Redesigning a nanobody against a single-strand DNA-binding protein

Our target today is the single-strand DNA-binding protein from Pseudonocardiaceae, and the sequence we work with, which may be one domain of it, is: MIGNLKIDQRATFAGLVFLSCEAKREMGSDRQATTKDGQLKWEVQVLGAVRNQFGQLSNEVIKVGIVARQNPAEGIAPFTPCELGDFEVGVMEKTKKNPDGTERIVGVTVWFRATEIVLAAGAAGKAA
The binder is a nanobody, numbered here simply in order along the chain, and it starts as: EVQLVESGGGLVQAGGSLRLSCVASGITIEDRLLAWYRQPPGNERDWVATIGEDFTGYADSVKGRFTVSRDNAKNTLYLQMNSLEPEDTATYYCWDRKHRIWGQGTLVTVSS

Predicted starting complex, target first:
């Protein structure tokens, strides 16, 4: 089982911009989800420009989980250029049970994590 | 080597217009994410506008007044600034995310 993989975001994306940040809610609740040690979970959306095998760019919305005590995107306007601190991707197998009780792989689940939103060096990412 | 050179700044009265240019060399700007930032005197650089392949974004303070565009044939990024206000006084920079480089900047001064 492979753990989370580090993303070389400069090699992967021709461009990366912030879109939105929302509190991640617990299922069936208006409460914000937390880690075991009480830190708040956030769902950040970014727009990443990637090249396909034919060299064509496409823009992909990527949902990224960030754990932070306060909103990690406070004051950041949509379409502000950014990077993500410690940007990772996780993969988990989806399984189903066969009639004989054995399991088979039927798919994968993919998720993204980061520790922060990083703006251009020497610049504030706030809407002016 | 990769260079960005801004031009088109100057002194203008409030309500006036200017068009800034950013000529790139050593890279091709087509389809690239590029941005304009500005640094008011004595302050940090603030984001102004972003242009990507099929989108643009603007800081709230400039929406409806500024337009970012590019000319791929001239390898040039533009910022059209209309209805200028004294608060728009700043050194304006273009920025390339991939190489983490800034241009030298071009000064815009808006007098009241």
């Amino acid at each position: 089982m492979i753990g989370n993989l580090k993303i070389d975001q400069r090699a992967t994306f021709a461009g990366l911009v912030f879109l939105s940040c929302e509190a991640k809610r617990e299922m069936g609740s208006d409460r914000q989800a937390t880690t075991k040690d009480g830190q708040l979970k956030w769902e950040v959306q970014v727009l990443g420009a990637v090249r396909n095998q034919f060299g064509q760019l496409s823009n992909e919305v990527i949902k990224v989980g960030i754990v932070a005590r306060q909103n990690p995107a406070e004051g950041i306007a949509p379409f502000t250029p950014c990077e993500l601190g410690d940007f990772e991707v996780g993969v988990m197998e989806k399984t189903k049970k066969n009639p004989d009780g054995t399991e088979r792989i039927v798919g994968v689940t993919v998720w993204f994590r980061a520790t922060e939103i990083v703006l251009a060096a020497g610049a504030a990412g706030k809407a002016a | 080597e990769v260079q960005l050179v801004e031009s088109g700044g100057g002194l203008v009265q409030a309500g006036g217009s200017l068009r800034l240019s950013c000529v790139a060399s050593g890279i091709t700007i087509e389809d690239r994410l590029l941005a304009w930032y500005r640094q008011p005197p004595g302050n940090e650089r603030d984001w102004v506008a972003t242009i990507g392949e099929d989108f643009t974004g603007y800081a709230d303070s400039v929406k409806g007044r500024f337009t970012v565009s590019r000319d791929n044939a001239k390898n040039t990024l533009y910022l059209q600034m209309n209805s200028l206000e004294p608060e728009d006084t700043a050194t304006y920079y273009c920025w390339d995310r991939k190489h983490r480089i800034w241009g030298q900047g071009t000064l815009v001064t808006v007098s009241s």
Everything I show you, structures and effects alike, is computed: each effect comes from the interface score of a structure prediction model, and no experiment has confirmed any of it.

We begin in CDR3. With R100M, predicted binding comes out about equal to the starting design, so the start remains the best design so far. The binder's Arg100 packs on the target's Arg10, which puts two positive charges close together. Met100 removes that clash of charge and still packs on Arg10. The likely reading is that the like-charge pair costs little here.

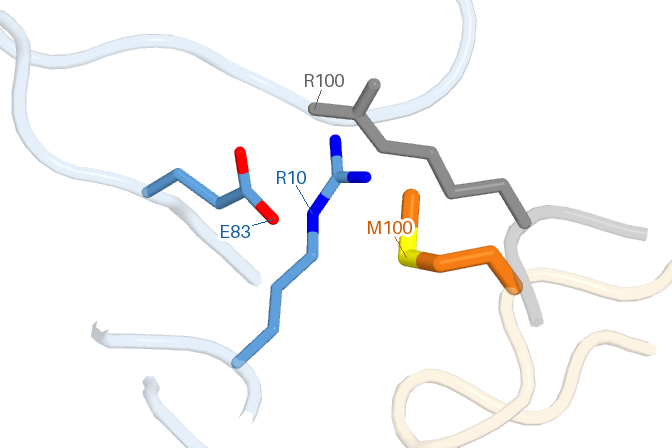
R100M in close-up, with the old side chain gray, the new one orange, and the target's Arg10 and Glu83 blue. In every panel, a dashed line is a polar contact in that particular model; the text follows the consensus of the predictions, so the two can differ.

The next candidate carries three replacements, in CDR1 and CDR2. Here's my read on D31N/F55W/G57D: probably a large loss in affinity, and the starting design stays in place. Before the change, the binder's Asp31 packs on the target's Leu57, Phe55 packs on Val17, Leu47 and Phe79, and Gly57 just grazes Phe79. Afterwards the model can't settle on a binding position it trusts, so there are no new contacts to interpret. Nor can we say which of the three is responsible.

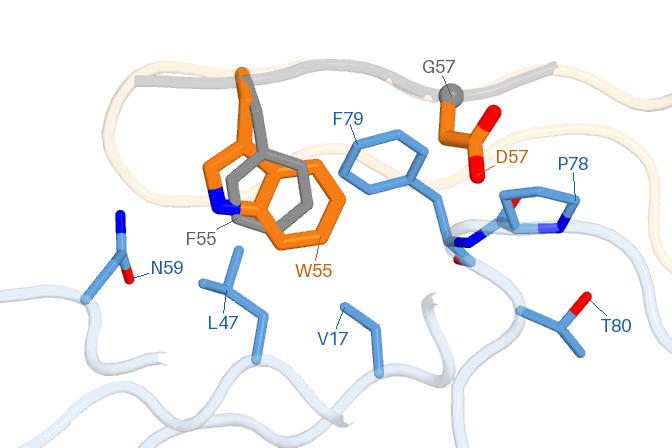
F55W and G57D in close-up, the variant laid onto the earlier design's pose, with the target's Val17, Leu47, Asn59, Pro78, Phe79 and Thr80.

Back to CDR3, with one replacement on its own. The R97A variant should show much stronger predicted binding than the running best, and it becomes the best design so far. The binder's Arg97 packs on the target's Gly15. Ala97 does less, only grazing Ala14 and Gly15. So the predicted gain doesn't come from added contact at this position. My inference is that a long, charged side chain is a poor match for a small, uncharged patch.

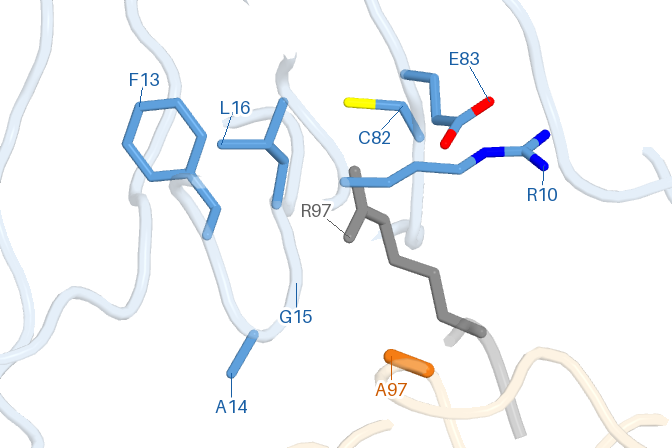
R97A in close-up, with the target's Arg10, Phe13, Ala14, Gly15, Leu16, Cys82 and Glu83.

Building on that, we take one replacement in CDR2 and one in CDR3. F55L/H99Y in the binder: likely a better binder than the running best, so both are carried forward. Phe55 packs on the target's Val17, Leu47, Asn59 and Phe79, while Leu55 keeps only Leu47 and Phe79. Residue 99 has no steady target contact either way. Elsewhere, the binder's Asp54 loses its hydrogen bond to Asn59, while Arg38 and Asp46 in the framework pick up packing on the target's tail, at Lys126 and Ala128. The contacts don't settle why this comes out ahead, and the two replacements aren't separated.

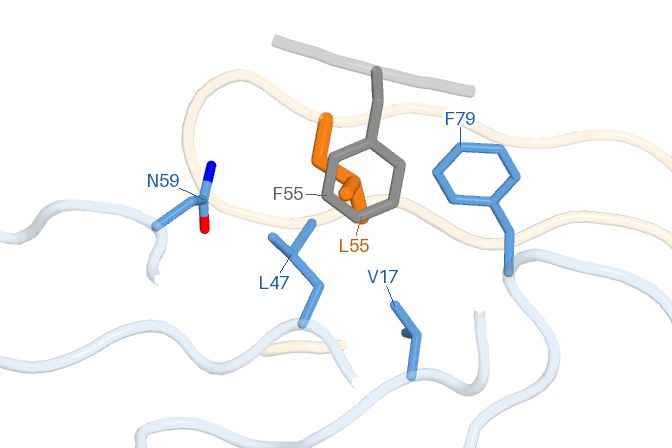
F55L in close-up, with the target's Val17, Leu47, Asn59 and Phe79.

Now a glycine in CDR2. In silico, the G52L variant's affinity is on par with the running best, and the best design so far is unchanged. Gly52 has no steady contact, whereas Leu52 packs on the target's Ala49. The binder's Glu53 also gains a hydrogen bond to Asn59. Against that, framework residues Arg38, Glu44 and Arg45 lose contacts with the target's Ala124 and Ala128. Perhaps the gains and losses roughly cancel.

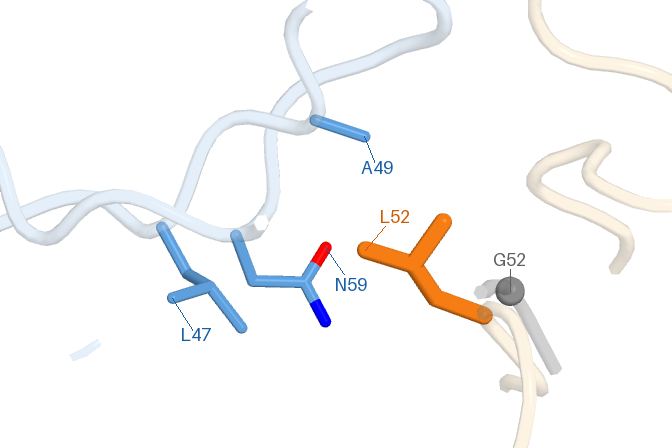
G52L in close-up, with the target's Leu47, Ala49 and Asn59.

Staying in CDR2, we change three neighbors together. With E53P/D54N/L55T, predicted binding comes out about equal to the running best, which we keep. Glu53 packs on the target's Leu57, and its backbone hydrogen-bonds to Asn59. Pro53 keeps both and adds packing on Ala14 and Ala49. Residue 54 makes only light contact before and after. Thr55 holds on to Leu47 but gives up Phe79. The extra packing at 53 may offset the smaller side chain at 55, though this candidate can't prove it.

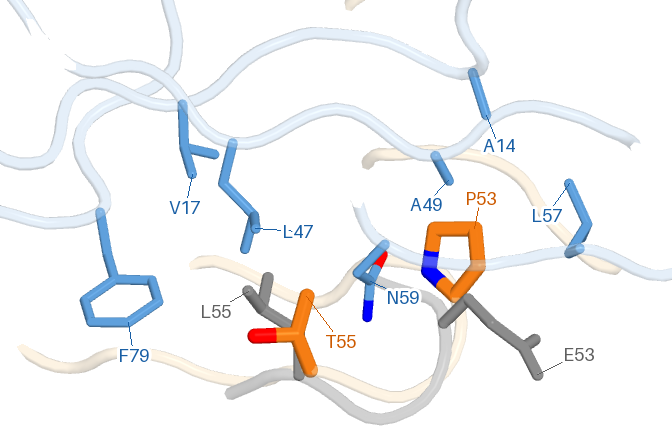
E53P and L55T in close-up, with the target's Ala14, Val17, Leu47, Ala49, Leu57, Asn59 and Phe79.

The next three replacements are spread over all three loops. Here's my read on L33A/T50P/Y99V: probably a large loss in affinity, so none is kept. In the best design so far, Leu33 packs on the target's Gly15, Leu16 and Val17, and the side chain of Thr50 hydrogen-bonds to the backbone of Phe79. Tyr99 has no steady contact. With the changes, the predicted binding position is no longer reliable. Ala33 is smaller and Pro50 has no hydroxyl to offer, so either could plausibly hurt, but the blame can't be divided.

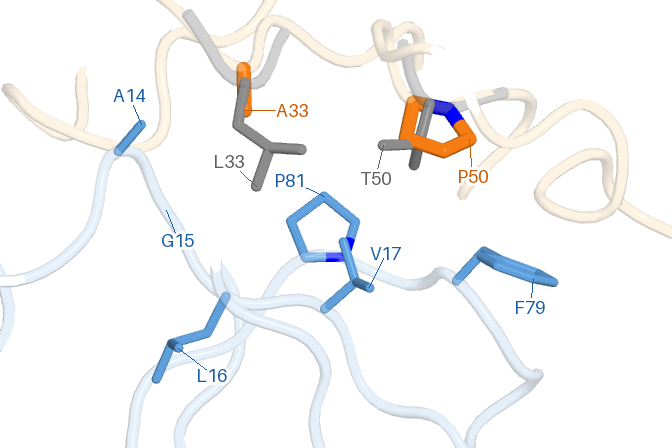
L33A and T50P in close-up, the variant laid onto the earlier design's pose, with the target's Ala14, Gly15, Leu16, Val17, Phe79 and Pro81.

Here is a very small change, alone, in CDR1. The A35S variant should show much weaker predicted binding than the running best, and we leave Ala35 in place. Ala35 packs on the target's Pro81, and Ser35 scarcely meets it. The binder's Asp31 also loses a salt bridge with Arg51, although Leu33, Tyr37 and Lys98 pick up some new packing. Ser is close to Ala in size, so my inference is that its polar hydroxyl sits badly against a nonpolar proline.

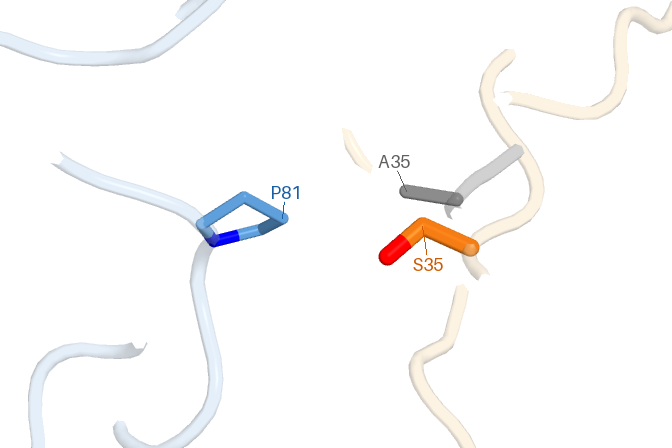
A35S in close-up, with the target's Pro81.

At the far end of CDR2 there is another alanine. A59V in the binder: likely on par with the running best, which stands. Ala59 packs on the target's Ala127 and Ala128, while Val59 only brushes Ala128. Nearby, Arg38 and Asp46 lose packing on Ala128, and Trp47 loses a backbone-to-backbone hydrogen bond with Lys126. All that goes with no real predicted cost, which suggests these contacts with the target's tail count for little individually.

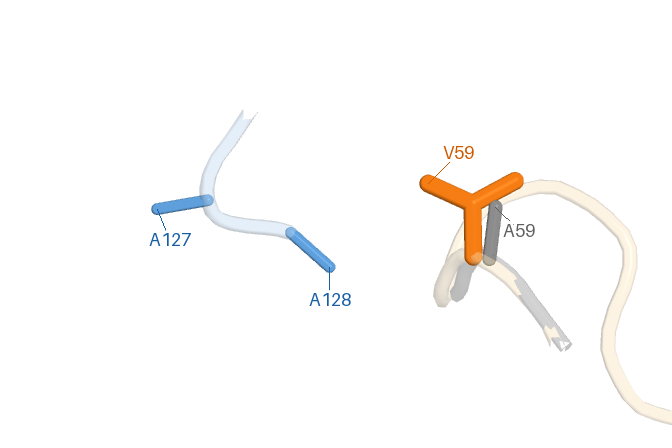
A59V in close-up, with the target's Ala127 and Ala128.

Now a triple: one replacement in CDR1 and two in CDR3. In silico, the R32D/A97Q/Y99N variant's affinity improves over the running best, so all three are carried forward. Residues 32 and 99 have no steady target contact before or after. Ala97 has none either, but the side chain of Gln97 hydrogen-bonds to the backbone of the target's Leu16 and Cys82. Meanwhile the binder's Arg100 loses packing on Glu83 and a hydrogen bond to the backbone of Leu119. The new bonds from an uncharged polar side chain are a plausible source of the gain, but no variant tests Gln97 alone.

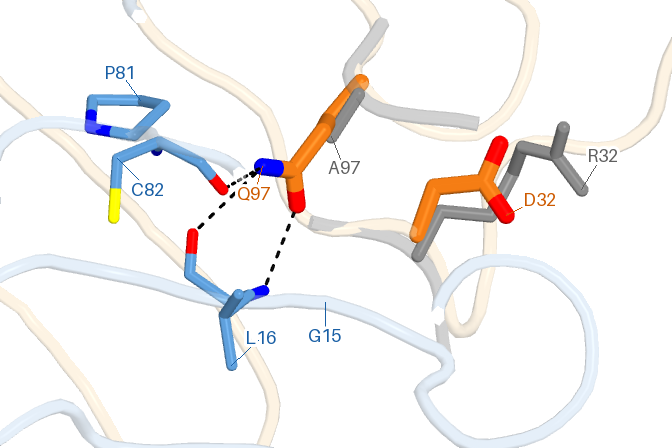
A97Q and R32D in close-up, with the target's Gly15, Leu16, Pro81 and Cys82.

On this new background we meet Leu52 again, now in company. With G52L/E53Q/K98R, predicted binding comes out about equal to the running best, and nothing is carried forward. Leu52 again packs on the target's Ala49. Gln53 still packs on Leu57 and hydrogen-bonds to Asn59, a residue Glu53 reaches through its backbone. Residue 98 has no steady contact as Lys or as Arg. Since Gln53 keeps its predecessor's partners, the negative charge there is probably not essential.

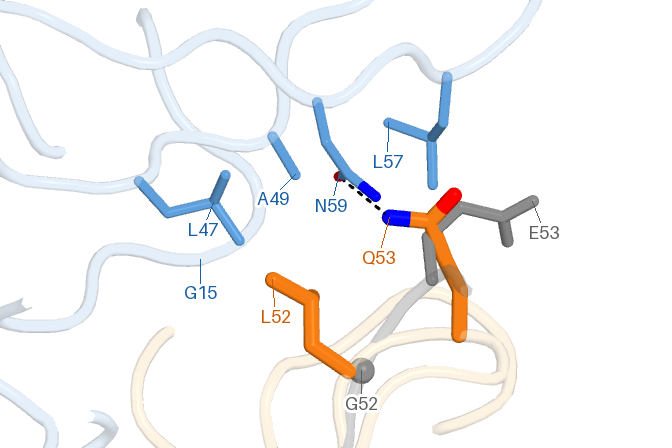
E53Q and G52L in close-up, with the target's Gly15, Leu47, Ala49, Leu57 and Asn59.

Next we try aromatic rings at two positions, one in CDR2 and one in CDR3. Here's my read on L55F/Q97F: probably a large loss in affinity, so Leu55 and Gln97 stay. Phe55 keeps the target's Leu47 and Phe79 but loses Val17. Phe97 packs on Gly15 and Pro81, and the hydrogen bonds Gln97 made to the backbone of Leu16 and Cys82 are gone. The whole binder shifts, and Asp31 loses both Arg51 and Leu57. Phe can't replace Gln's side-chain hydrogen bonds, which may contribute, but the two replacements remain entangled.

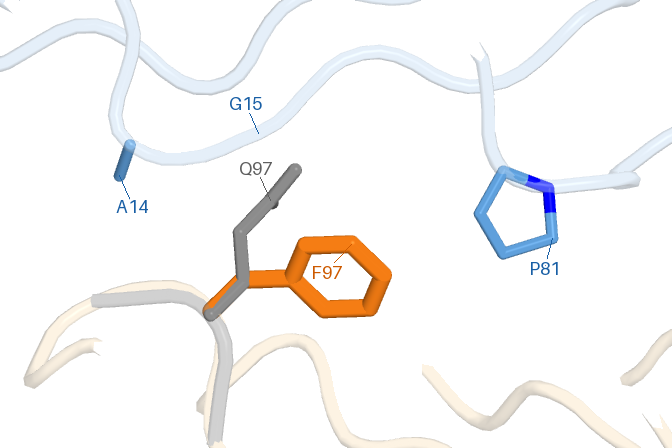
Q97F in close-up, the old binder laid onto the new pose, with the target's Ala14, Gly15 and Pro81.

Let's go back to Asp31 in CDR1, paired with residue 59. The D31L/A59R variant should show predicted binding on par with the running best, which we retain. Asp31 makes a salt bridge with the target's Arg51 and packs on Leu57. Leu31 gives up the salt bridge but keeps the packing. Ala59 packs on Ala128, and Arg59 finds no steady partner. Leu is nonpolar, like the Leu57 it meets, and that may make up for the lost charge pair.

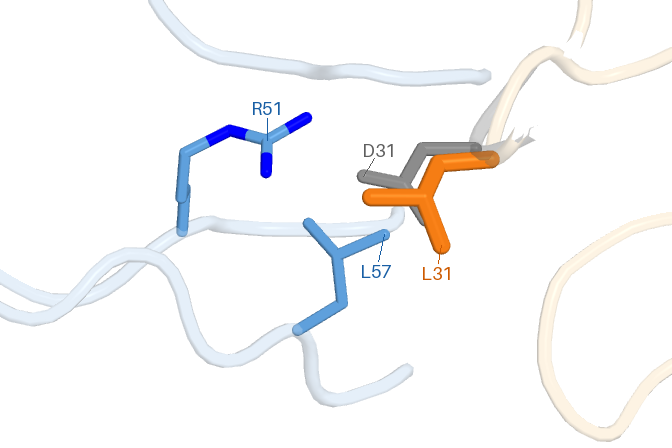
D31L in close-up, with the target's Arg51 and Leu57.

The same CDR1 position now takes a much larger side chain, alongside a change at Thr50. D31W/T50L in the binder: likely a much poorer binder than the running best, so neither is kept. Trp31 makes no steady contact, losing both the target's Arg51 and Leu57. Leu50 packs on Phe79, but the hydrogen bond to that residue's backbone disappears, because Leu has no polar group to make it. Ala35 also loses Pro81, and Trp47 loses Ala77 and Thr80. Which replacement does more of the damage stays open.

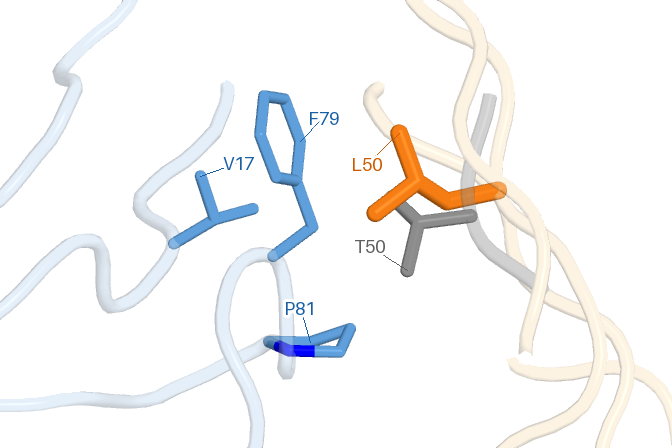
T50L in close-up, with the target's Val17, Phe79 and Pro81.

Two neighbors in CDR3 come next. In silico, the K98Q/N99Y variant's affinity is on par with the running best, and the design doesn't change. Lys98 has no steady contact, and Gln98 just skims the target's Phe13 and Ala14. Residue 99 has no steady contact as Asn or as Tyr. With so little touching the target, it's no surprise that the prediction hardly moves.

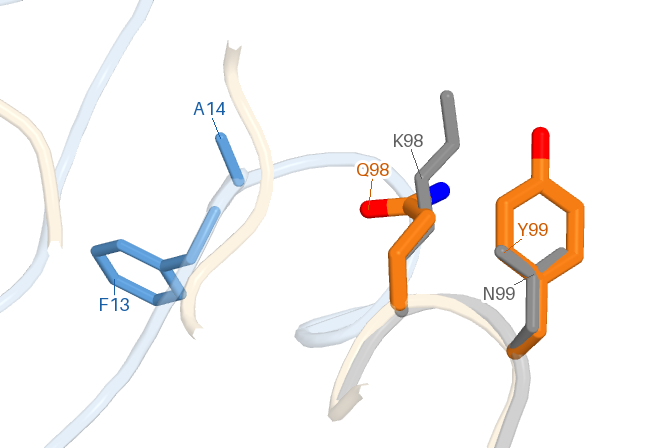
K98Q and N99Y in close-up, with the target's Phe13 and Ala14.

Thr50 returns, this time with a close relative in its place. With T50S/D54N, predicted binding comes out about equal to the running best, and we hold on to the original pair. The side chain of Ser50 makes the same hydrogen bond to the backbone of the target's Phe79 that Thr50 does. Asn54, like Asp54, touches Asn59 only lightly. Ser and Thr share a hydroxyl, and that is probably what matters at position 50.

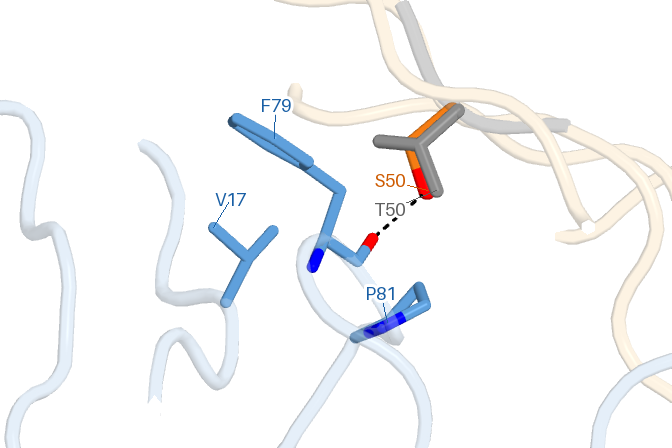
T50S in close-up, with the target's Val17, Phe79 and Pro81.

Now two phenylalanines, one in CDR1 and one in CDR2. Here's my read on L33F/T56F: probably no real difference, so the best design so far stands. Leu33 packs on the target's Gly15, Val17 and Pro81. Phe33 leaves Pro81 but reaches Leu16, Leu47 and Ala49 while keeping Gly15 and Val17. Residue 56 makes only slight contact with Phe79 either way. Both side chains at 33 are large and nonpolar, which probably explains why they trade so evenly.

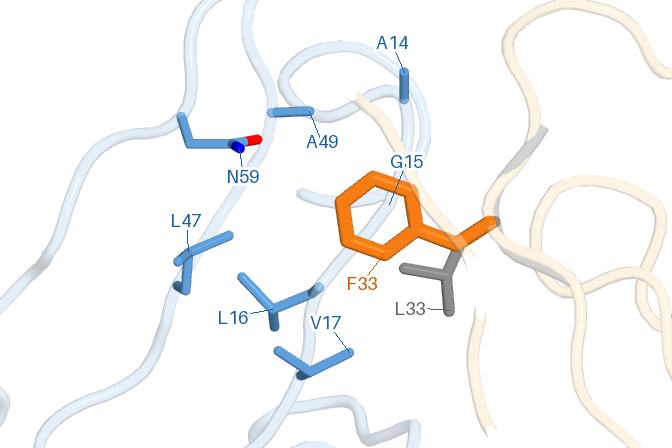
L33F in close-up, with the target's Ala14, Gly15, Leu16, Val17, Leu47, Ala49 and Asn59.

Then two phenylalanines in CDR2, plus a change at Arg100 in CDR3. The T50F/L55F/R100N variant should show much weaker predicted binding than the running best, and all three are dropped. Thr50 has its hydrogen bond to the backbone of Phe79, Leu55 packs on Val17, Leu47 and Phe79, and Arg100 pairs with the target's Glu83 in a salt bridge while packing on Arg10. In the variant the model gives no dependable placement, so new contacts can't be read. Phe50 can't make the hydrogen bond and Asn100 can't make the salt bridge, but their shares are unknown.

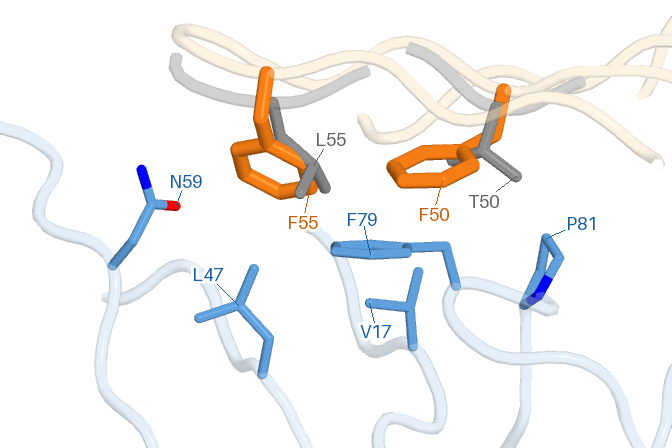
L55F and T50F in close-up, with the target's Val17, Leu47, Asn59, Phe79 and Pro81.

Another set of three follows, with an aromatic residue going into each of the three loops. L33F/E53Y/W95F in the binder: likely on par with the running best, which is kept. Phe33 again swaps Pro81 for Leu47 and Ala49. Tyr53 keeps packing on the target's Leu57, adds Ser58, and gains a side-chain hydrogen bond to the backbone of Leu57. Phe95 keeps Ala120 but loses the Pro81 contact that Trp95 makes. Some framework contacts with Ala123 and Ala124 go too. Gains at 53 may balance the losses, though the set can't show that directly.

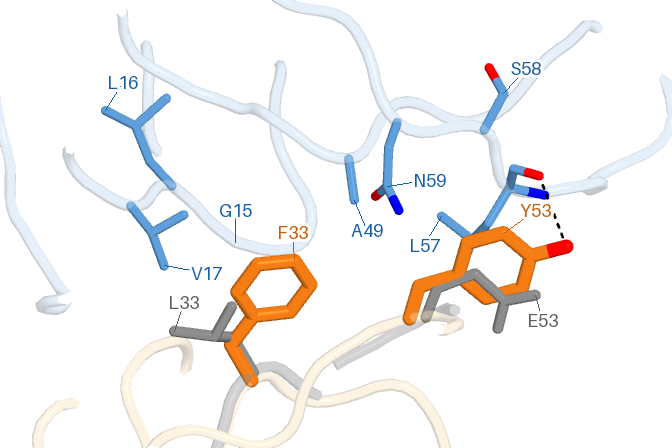
L33F and E53Y in close-up, with the target's Gly15, Leu16, Val17, Ala49, Leu57, Ser58 and Asn59.

That completes the series, and the best design overall is the R32D/A97Q/Y99N candidate. Relative to the start it carries Asp32, Leu55, Gln97 and Asn99, and its predicted binding is much stronger. Its full sequence is: EVQLVESGGGLVQAGGSLRLSCVASGITIEDDLLAWYRQPPGNERDWVATIGEDLTGYADSVKGRFTVSRDNAKNTLYLQMNSLEPEDTATYYCWDQKNRIWGQGTLVTVSS

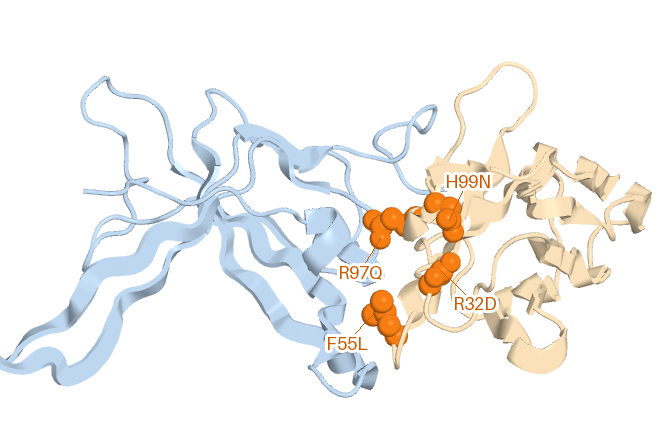
The whole final complex, with the target pale blue, the binder pale orange, and the side chains that differ from the start shown as orange spheres.

So what does this target want from a binder? The predictions favor an uncharged residue at position 97, facing Gly15, Leu16 and Cys82. Replacing Arg with Ala there gives a large predicted gain by itself, and Gln, with its hydrogen bonds to the target's backbone, belongs to the best design. Phe97 appears only in a losing pair. At position 35, keep a small nonpolar side chain against Pro81, since Ser alone is predicted to cost a great deal.

At position 50, the predictions favor a small side chain with a hydroxyl, Thr or Ser, to hold the backbone of Phe79. Pro, Leu and Phe all occur in losing combinations, so that advice is consistent but not isolated. At 33, a large nonpolar side chain, Leu or Phe, suits the patch around Gly15 and Val17, and Ala33 appears only in a losing set. At 55, Leu is the safest choice against Leu47 and Phe79. Thr is tolerated in one combination, while returning to Phe, or going to Trp, coincides with large predicted losses.

Position 31 accepts Asp or Leu near Leu57, but be wary of Trp and Asn, again with the caveat that each came with partners. Trp47 packs across Phe79, Thr80 and Pro81 and was never varied, so its importance is untested. Positions 52, 53, 59, 98 and 99 look forgiving, and Arg100 can become Met without a predicted penalty, at least in the starting design. In short, the predictions favor nonpolar side chains over the nonpolar patches, a few well-placed hydrogen bonds to the target's backbone, and no long positive charge at position 97.